Substitutions in a minibinder against a TRZ/ATZ family protein

The target is a TRZ/ATZ family protein from an Acholeplasmataceae bacterium.

Target sequence: MKKIVLPILDDVKKELRARDYILLSGKLYTMRDAAHRRILEMKREGLKLPIGLENACIYYTGPTPKKNNRIGAIGPTTSYRMDSYMKELTNLNCTIGKGPRSEEVKNLAKTHHLIYLMAIGGLGAKLSLAVKSMELVAFPELGPEAIYELEVEDFPVIVAYDIYGNSIFTEGKSNER

Starting binder sequence: NLEEILRELEEAKDSENMDDDLVRIFLELLDYLREEGDREDIYELIDIAENSEDADERLREMMRLAREVRRRIRARRQ

Predicted structure:
């Protein structure tokens, strides 16, 4: 089980394979559907973005902060919903979510080294301990879909798409090209 | 093999490191299903890993799936 610092260096990505279990430490930004749309609108208009997207690590989640001094639910949302945005976000470092994605997104892992990582459900306590802080950084009007900056330590993920075209969701046996 | 995976799942119930053990066993079962199972089994295993509410549910669901696969494989050998 390998400990990896975010953003993931390209040399490290070259050693990662689909099904690898890894622990991430560093910064993540939360982004869901509405946050993606808002970012792309600003990008197309040439506006200054509220976060640096170059080499950013995105976690597809919409945390629900409780007003009880605790971080709310932080489980992933279905990644497929964000697939249509990815043609304009090829400079990201990695994305974290759940579920299979389009062939276009799988190809971005090969062509742009934009690897896709699966968050693991049912690791609730371990996952909550991994999130050390959560700060609102953009689009507070979006509520749960606002962009939060997470600081994580030993955040557990499984590599879902590696940079060689392998997928944890495989369509065939390991001897296919 | 599938009998070994089932034994490991049973032992994980009492493990101090149940979460880590279940991820290791998930990967072993995934490898097994890629060789011996159906595509639907792989999708179901991944769904269990992504969507179970806690480690106890993930353990129970992985155990159920492994037992179903064992039953189907035994039936095919007759």
């Amino acid at each position: 089980m390998k400990k990896i610092v975010l953003p993931i260096l390209d040399d490290v990505k070259k050693e990662l394979r689909a099904r690898d279990y890894i622990l991430l430490s560093g910064k993540l930004y939360t982004m869901r559907d509405a946050a993606h749309r808002r970012i792309l609108e600003m990008k197309r208009e040439g506006l200054k973005l509220p976060i640096g997207l170059e080499n950013a690590c995105i976690y597809y989640t919409g945390p629900t902060p409780k007003k009880n001094n605790r971080i709310g639910a932080i489980g992933p949302t279905t990644s497929y919903r964000m697939d249509s945005y990815m043609k304009e976000l090829t400079n990201l470092n990695c994305t974290i979510g759940k579920g299979p994605r389009s062939e276009e997104v799988k190809n971005l892992a090969k062509t742009h080294h934009l690897i896709y990582l699966m968050a693991i459900g049912g690791l609730g306590a371990k996952l909550s301990l991994a999130v050390k802080s959560m700060e609102l950084v953009a689009f507070p009007e979006l509520g749960p879909e606002a962009i939060y900056e997470l600081e994580v330590e030993d955040f557990p993920v499984i590599v879902a798409y590696d940079i060689y075209g392998n997928s944890i969701f495989t369509e065939g046996k390991s001897n296919e090209r | 093999n599938l009998e070994e995976i089932l034994r490991e799942l049973e032992e994980a119930k009492d493990s101090e490191n149940m979460d880590d053990d279940l991820v290791r066993i998930f990967l072993e079962l995934l490898d097994y299903l890629r060789e011996e199972g159906d595509r639907e089994d792989i999708y179901e295993l991944i769904d269990i890993a992504e969507n179970s509410e806690d480690a106890d549910e993930r353990l129970r669901e992985m155990m159920r799936l492994a037992r179903e696969v064992r039953r189907r494989i035994r039936a095919r050998r007759q």

All structures and binding effects described here are predictions from computer-built complexes, and none has been measured.

Mutant 1. K13R/E50T alters binder K13 (helix 1), which has no lasting target contact, and E50 (helix 3), which lies against target K98 and M118 and hydrogen-bonds to the G99 backbone. The modeled complex suggests that the pair tightens binding relative to the starting design. The binder shifts, and T50 keeps K98 and M118, adds target P76 and forms a backbone hydrogen bond with G122. R13 makes no steady contact, so a closer fit of the compact threonine is the likelier cause. This mutant becomes the running best.

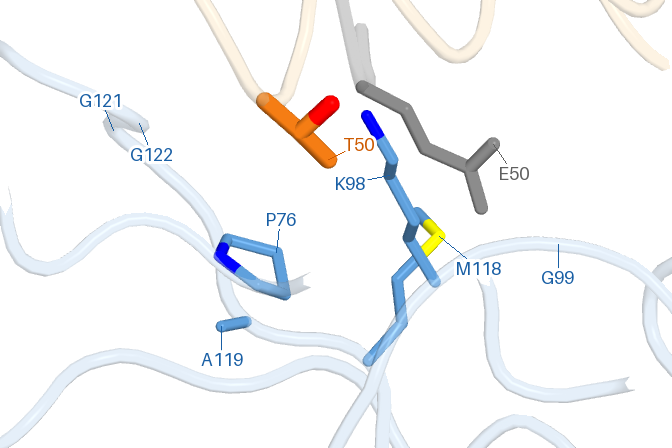
E50T near target P76, K98, M118 and G122, with the old side chain gray, the new one orange and target residues blue. Only one of the repeated predictions is pictured each time, with dashes for its possible hydrogen bonds; the text counts only contacts that most of the models share.

Mutant 2. L27Q/L30V replaces two helix 2 leucines, L27 resting on target R19 and I158, and L30 on I168. With these substitutions, the binder is predicted to grip the target far worse. No reliable placement emerges, so new contacts cannot be assigned. A polar glutamine and a shorter valine plausibly erode the helix's nonpolar face.

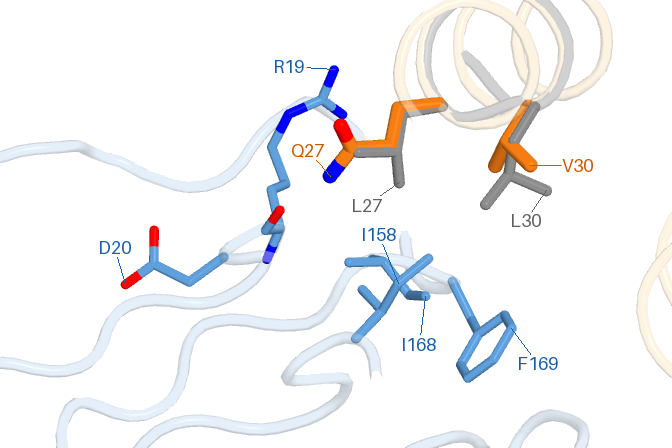
L27Q/L30V laid onto the earlier design's pose, near target R19, I158 and I168.

Mutant 3. Y43M/D54N/R58M changes Y43 (helix 3), which contacts target P100, the non-contacting loop residue D54, and R58 (helix 4), which grazes target G121. In the model, the combination seems to enhance affinity. The pose adjusts, with M43 reaching target P100 and F169, M58 meeting I120 and G122, and N54 brushing G122. Flexible, nonpolar methionines probably suit these hydrophobic surfaces, although no substitution is tested alone. All three join the running best.

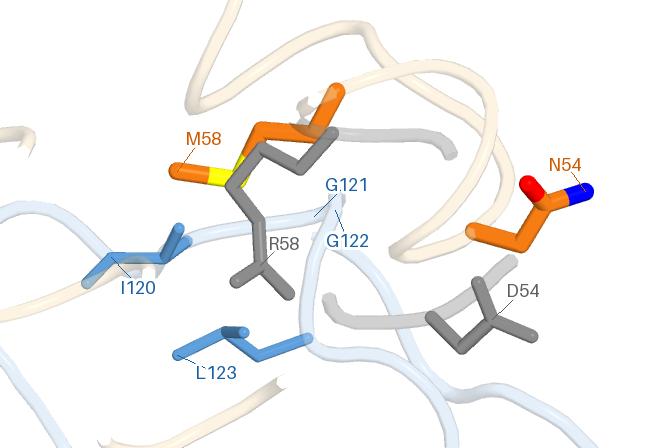
R58M and D54N near target I120, G121, G122 and L123.

Mutant 4. D31Y/N51E/M58Y replaces D31 (helix 2), salt-bridged to target R19, N51 (helix 3), hydrogen-bonded to target K98, and M58, which lies on target I120 and G122. For this binder, the set is predicted to hinder binding severely. Y31 contacts target G172, E51 pairs with K98, and Y58 lies on G122 and L123. The binder moves, and its D20 separates from target K126. The lost charge pairs and the tyrosines' bulk may outweigh the new salt bridge.

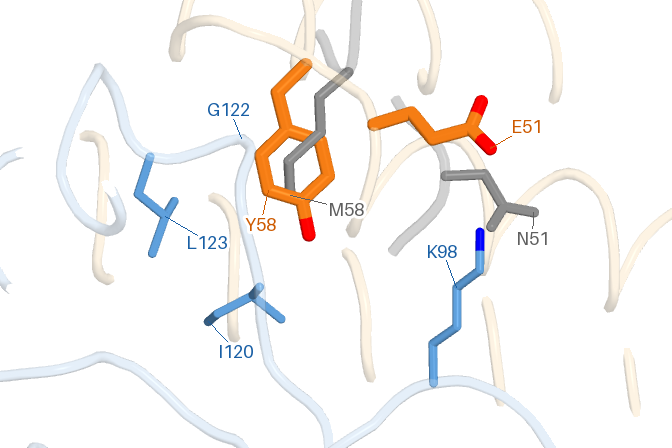
M58Y and N51E near target K98, I120, G122 and L123.

Mutant 5. L27A/E36Y/I42V alters L27, now against target R19 and Y21, E36 (helix 2), which skims target K173, and I42 (helix 3), which skims target I168 and G172. Given these substitutions, the binder is expected to bind far worse. Neither A27 nor Y36 holds a contact, and V42 remains marginal. Alanine is probably too short to replace the leucine's packing.

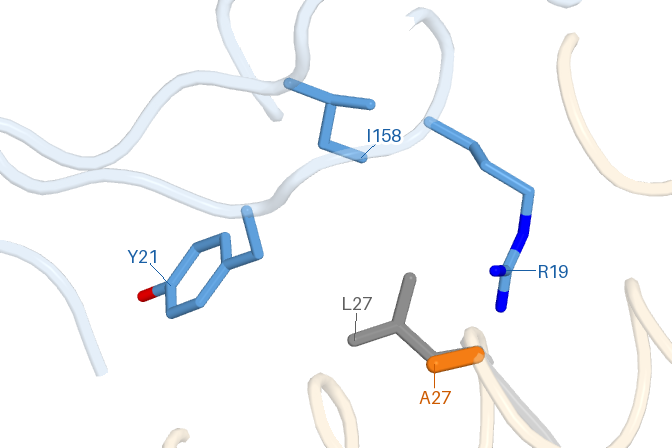
L27A near target R19, Y21 and I158.

Mutant 6. E35Q/D38N neutralizes E35 (helix 2), lightly touching target K173, and D38, a loop residue without steady contact. The modeled complex suggests that binding is essentially unchanged from the running best, which is retained. Neither amide engages the target, so these peripheral charges appear to contribute little.

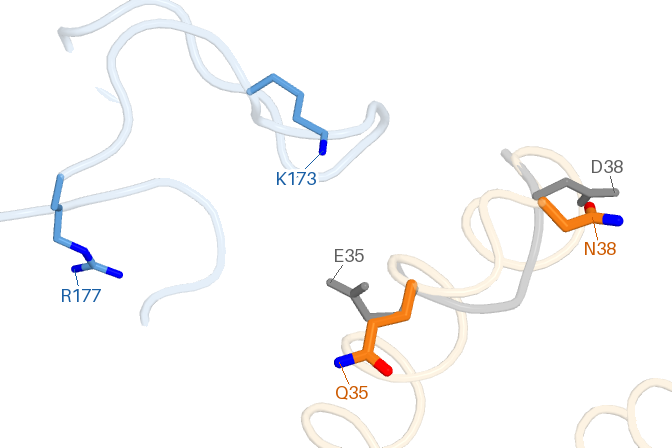
E35Q and D38N near target K173 and R177.

Mutant 7. L30E/A49P changes L30, seated on target I168, and A49 (helix 3), whose backbone hydrogen-bonds to target G121 and G122. With this pair, the modeled grip is far worse. E30 leaves I168 for a salt bridge with target R19. P49 keeps the backbone bonds, but binder V23, F26 and M43 each lose a contact. Lost hydrophobic packing and proline strain in the helix could both contribute.

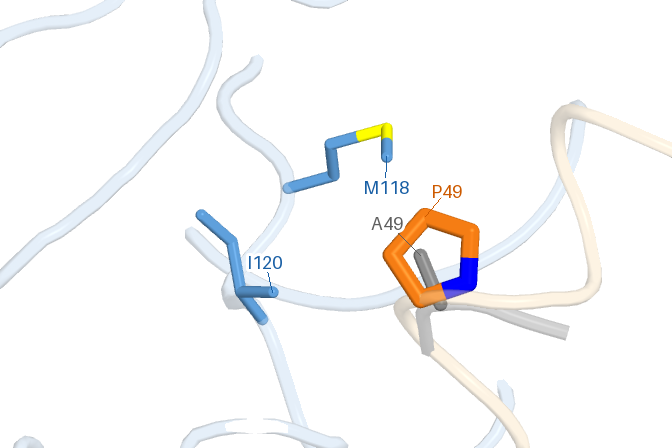
A49P near target M118 and I120.

Mutant 8. D38S/I46E alters the non-contacting D38 and I46 (helix 3), which nestles among target M118, I168 and F169. Computed affinity seems to fall sharply. S38 makes no steady contact, while E46 gives up I168 and hydrogen-bonds to the target G99 backbone in a shifted pose. That bond probably cannot repay placing a carboxylate in a hydrophobic patch.

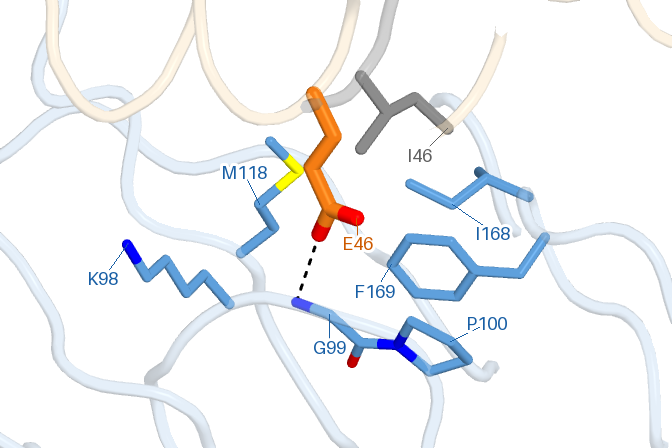
I46E near target G99, M118, I168 and F169.

Mutant 9. D20F/F26W/R34K changes three helix 2 residues: D20 pairs with target K126, F26 covers M118 and I158, and R34 lies along R19 and E171. For this binder, the set is predicted to be about binding-neutral, and it is not kept. F20 meets target M1, W26 retains the phenylalanine's partners, and K34 hydrogen-bonds to the backbone of target S167, I168 and T170. The new contacts may offset the lost salt bridge.

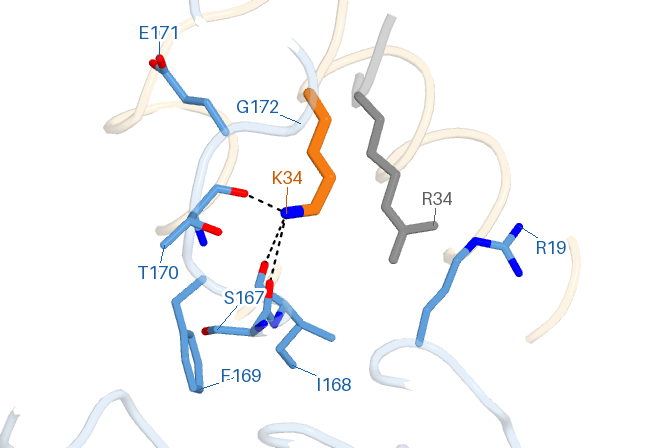
R34K near target S167, I168, T170 and G172.

Mutant 10. E35D/I46V/A49H shortens E35, at the edge of target K173, and I46, on target M118, I168 and F169, and enlarges A49, backbone-bonded to target G121 and G122. So altered, the binder will likely bind far worse, according to the model. D35 loses contact, V46 moves to target K98 and G99, and H49 meets I120 but loses the G121 bond. A larger residue at 49 and a smaller one at 46 may together unseat helix 3.

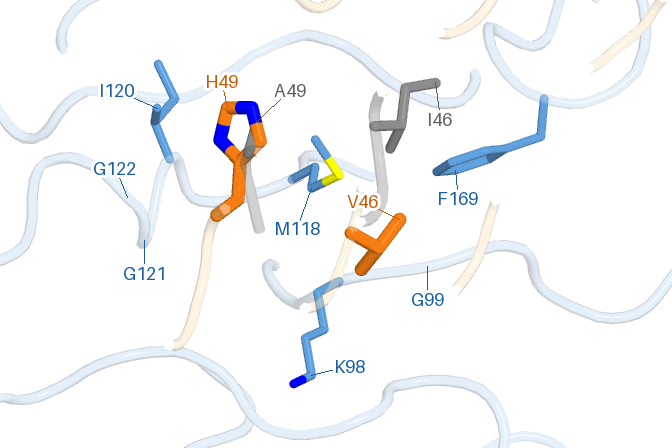
A49H and I46V near target K98, G99, I120 and G122.

Mutant 11. L30D/S52H/N54Y replaces L30, on target I168, and two loop residues, S52, backbone-bonded to target G122, and N54, which grazes it. The modeled complex suggests looser binding than in the running best. H52 keeps the bond and Y54 stays peripheral. D30 pairs with target R19, while binder L27 loses that arginine. As in mutant 7, a salt bridge appears to be a poor exchange for the leucine's packing.

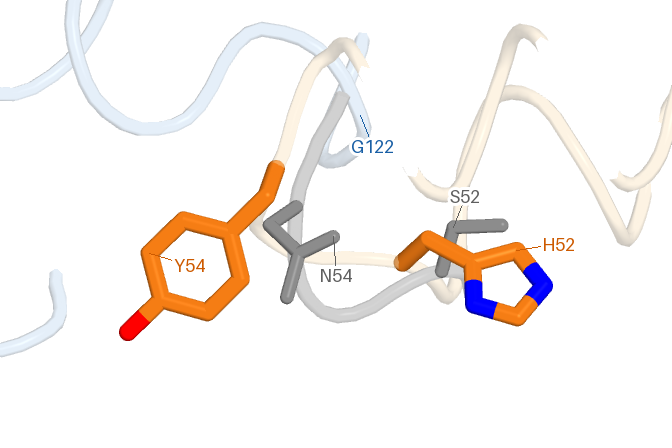
N54Y and S52H near target G122.

Mutant 12. V23T/L27M/R34F alters helix 2, where V23 touches target Y21 and L123, L27 touches R19 and Y21, and R34 touches R19 and E171. With these substitutions, the predicted grip is much worse. T23 and M27 retain only Y21, and binder F26 loses target M118, although F34 adds I168. Thinner packing along the helix is a plausible cause.

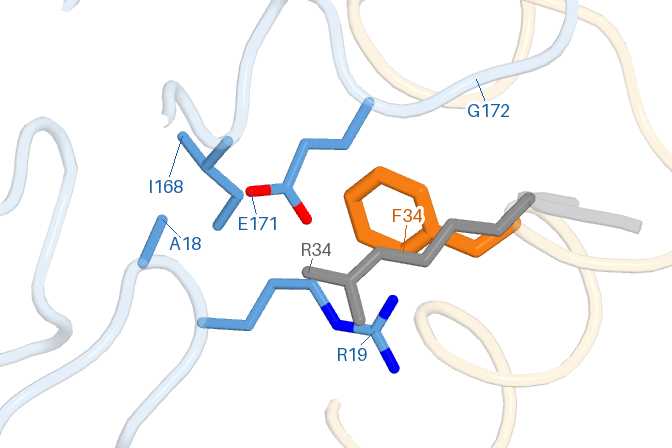
R34F near target R19, I168 and E171.

Mutant 13. D19N/E36V/E53W changes D19 (helix 2), against target L123 and K126, along with E36 and the loop residue E53, which just reach target K173 and G121, respectively. The set seems to leave predicted affinity about intact, and the running best stands. N19 keeps the same partners, while V36 and W53 have none. These acidic groups appear dispensable here.

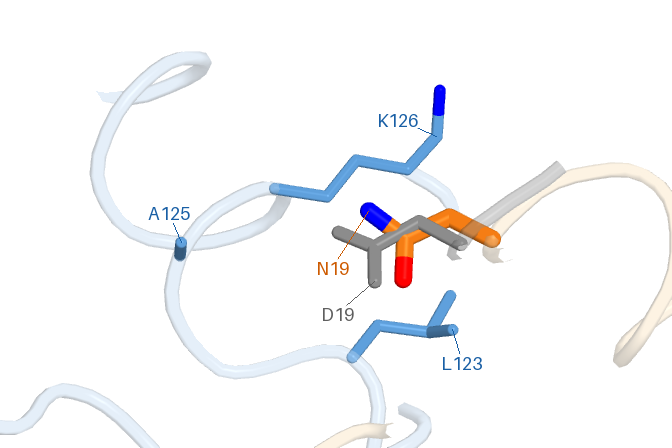
D19N near target L123, A125 and K126.

Mutant 14. I42M/I46V/A49Y alters helix 3, where I42 skims target I168 and G172, I46 contacts M118, I168 and F169, and A49 bonds to the G121 and G122 backbone. For this binder, the set is computed to hinder binding greatly. M42 grazes F169, the only partner V46 keeps. Y49 reaches target M118, I120 and I158, but the binder shifts and the backbone bonds from position 49 to target G121 and from S52 to target G122 disappear. The ring probably wedges the binder off this glycine pair.

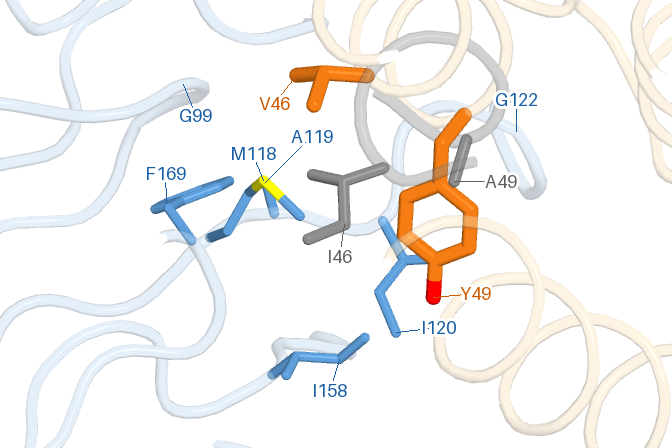
A49Y and I46V near target M118, I120, I158 and F169.

Mutant 15. L33W/R34W/A49L enlarges the non-contacting L33 (helix 2), R34, beside target R19 and E171, and A49, bonded to target G121 and G122. Given these substitutions, the binder is expected to bind worse. W33 makes no steady contact, and W34 lies along target T170 to G172. L49 gains target I120 but drops the G121 bond, and binder V23, F26 and M58 lose contacts, again suggesting crowding at position 49.

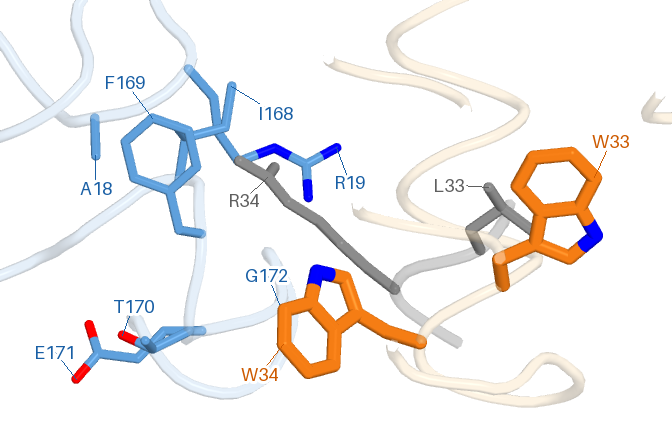
R34W and L33W near target R19, T170, E171 and G172.

Mutant 16. F26L/M43N/A49K replaces F26, on target M118 and I158, M43, on target P100 and F169, and A49, against the target's glycine pair. The modeling suggests far looser binding than in the running best. It yields no dependable complex, so contacts cannot explain the result. Reduced nonpolar surface and a long, charged residue at position 49 are both candidates.

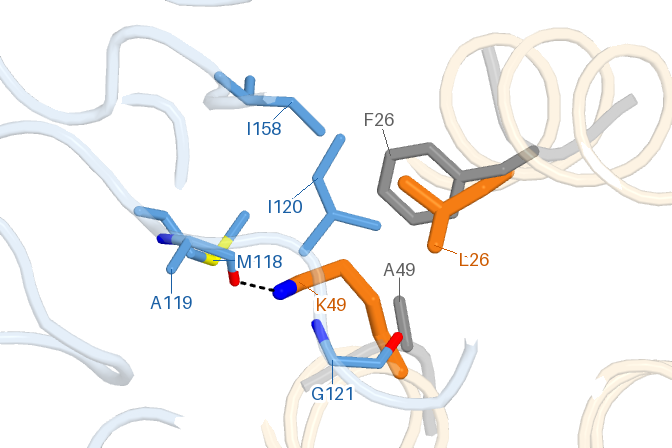
A49K and F26L near target M118, I120, G121 and I158.

Mutant 17. N51D/E53R/A55P changes N51, hydrogen-bonded to target K98, E53, which grazes target G121, and A55 (start of helix 4), backbone-bonded to target G122. With these substitutions, the binder is predicted to grip better. D51 forms a salt bridge with K98, R53 brushes target G121, G122 and G124, and P55 trades the backbone bond for contact with L123. Proline often suits a helix's first turn, and the charge pair may help, though it did not rescue mutant 4. This mutant becomes the running best.

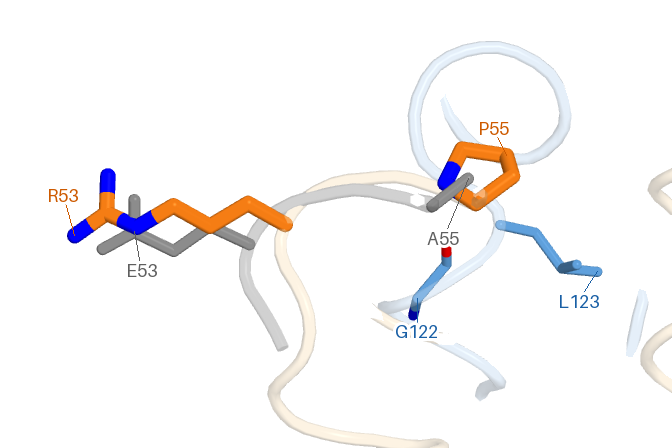
A55P and E53R near target G122 and L123.

Mutant 18. E36S/I46E replaces E36, now salt-bridged to target K173, and I46, on target I168 and F169. The pair seems to diminish computed affinity greatly. S36 loses contact, E46 again bonds to the target G99 backbone, and binder M43 loses target F169. The resemblance to mutant 8 implicates the carboxylate at position 46, though the lost salt bridge may add to the cost.

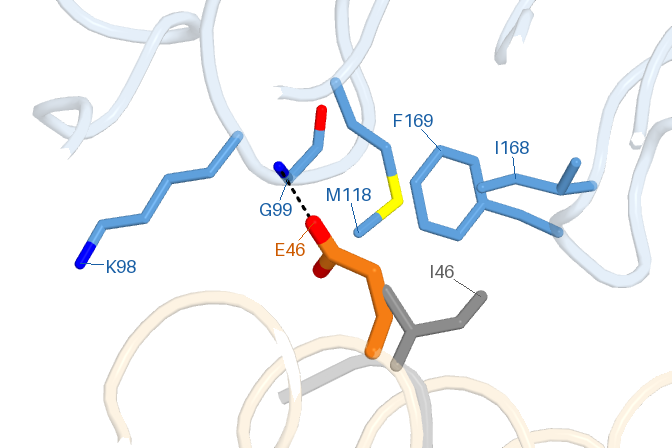
I46E near target G99, M118, I168 and F169.

The best design overall is mutant 17, which carries K13R/Y43M/E50T/N51D/E53R/D54N/A55P/R58M. Its interface is modeled with confidence, and it is predicted to bind far better than the starting design.

Final binder sequence: NLEEILRELEEARDSENMDDDLVRIFLELLDYLREEGDREDIMELIDIATDSRNPDEMLREMMRLAREVRRRIRARRQ

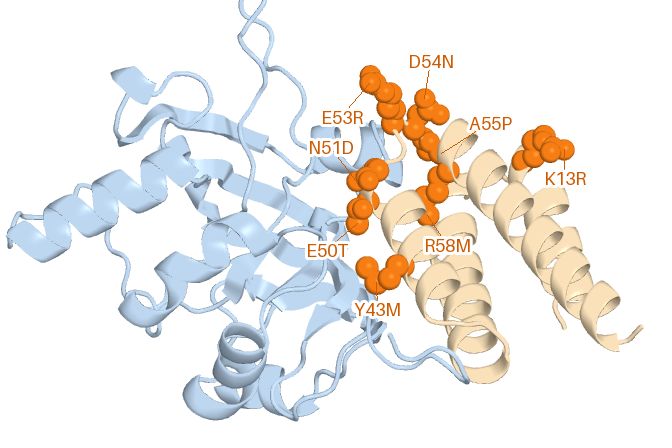
The final complex, with the target pale blue, the binder pale orange and side chains that differ from the start as orange spheres.

The predictions favor a nonpolar face on binder helices 2 and 3: valine at 23, an aromatic at 26, leucines at 27 and 30, methionine at 43 and isoleucine at 46, set against target Y21, P100, M118, I120, I158, I168 and F169. They also favor alanine at 49 and a compact threonine at 50, which appear to let the binder's backbone hydrogen-bond to target G121 and G122, with P55 and M58 alongside. Around the rim, the best model pairs binder D20, D31 and D51 with target K126, R19 and K98, while positions 19, 35, 36 and 38 appeared more tolerant where tested.

Because substitutions came in groups, individual effects remain inferences, but every mutant altering position 27, 30, 46 or 49 was predicted to bind worse. The predictions therefore favor keeping those residues, and avoiding shorter or polar side chains at 27, 30 and 46 and proline or anything bulkier than alanine at 49.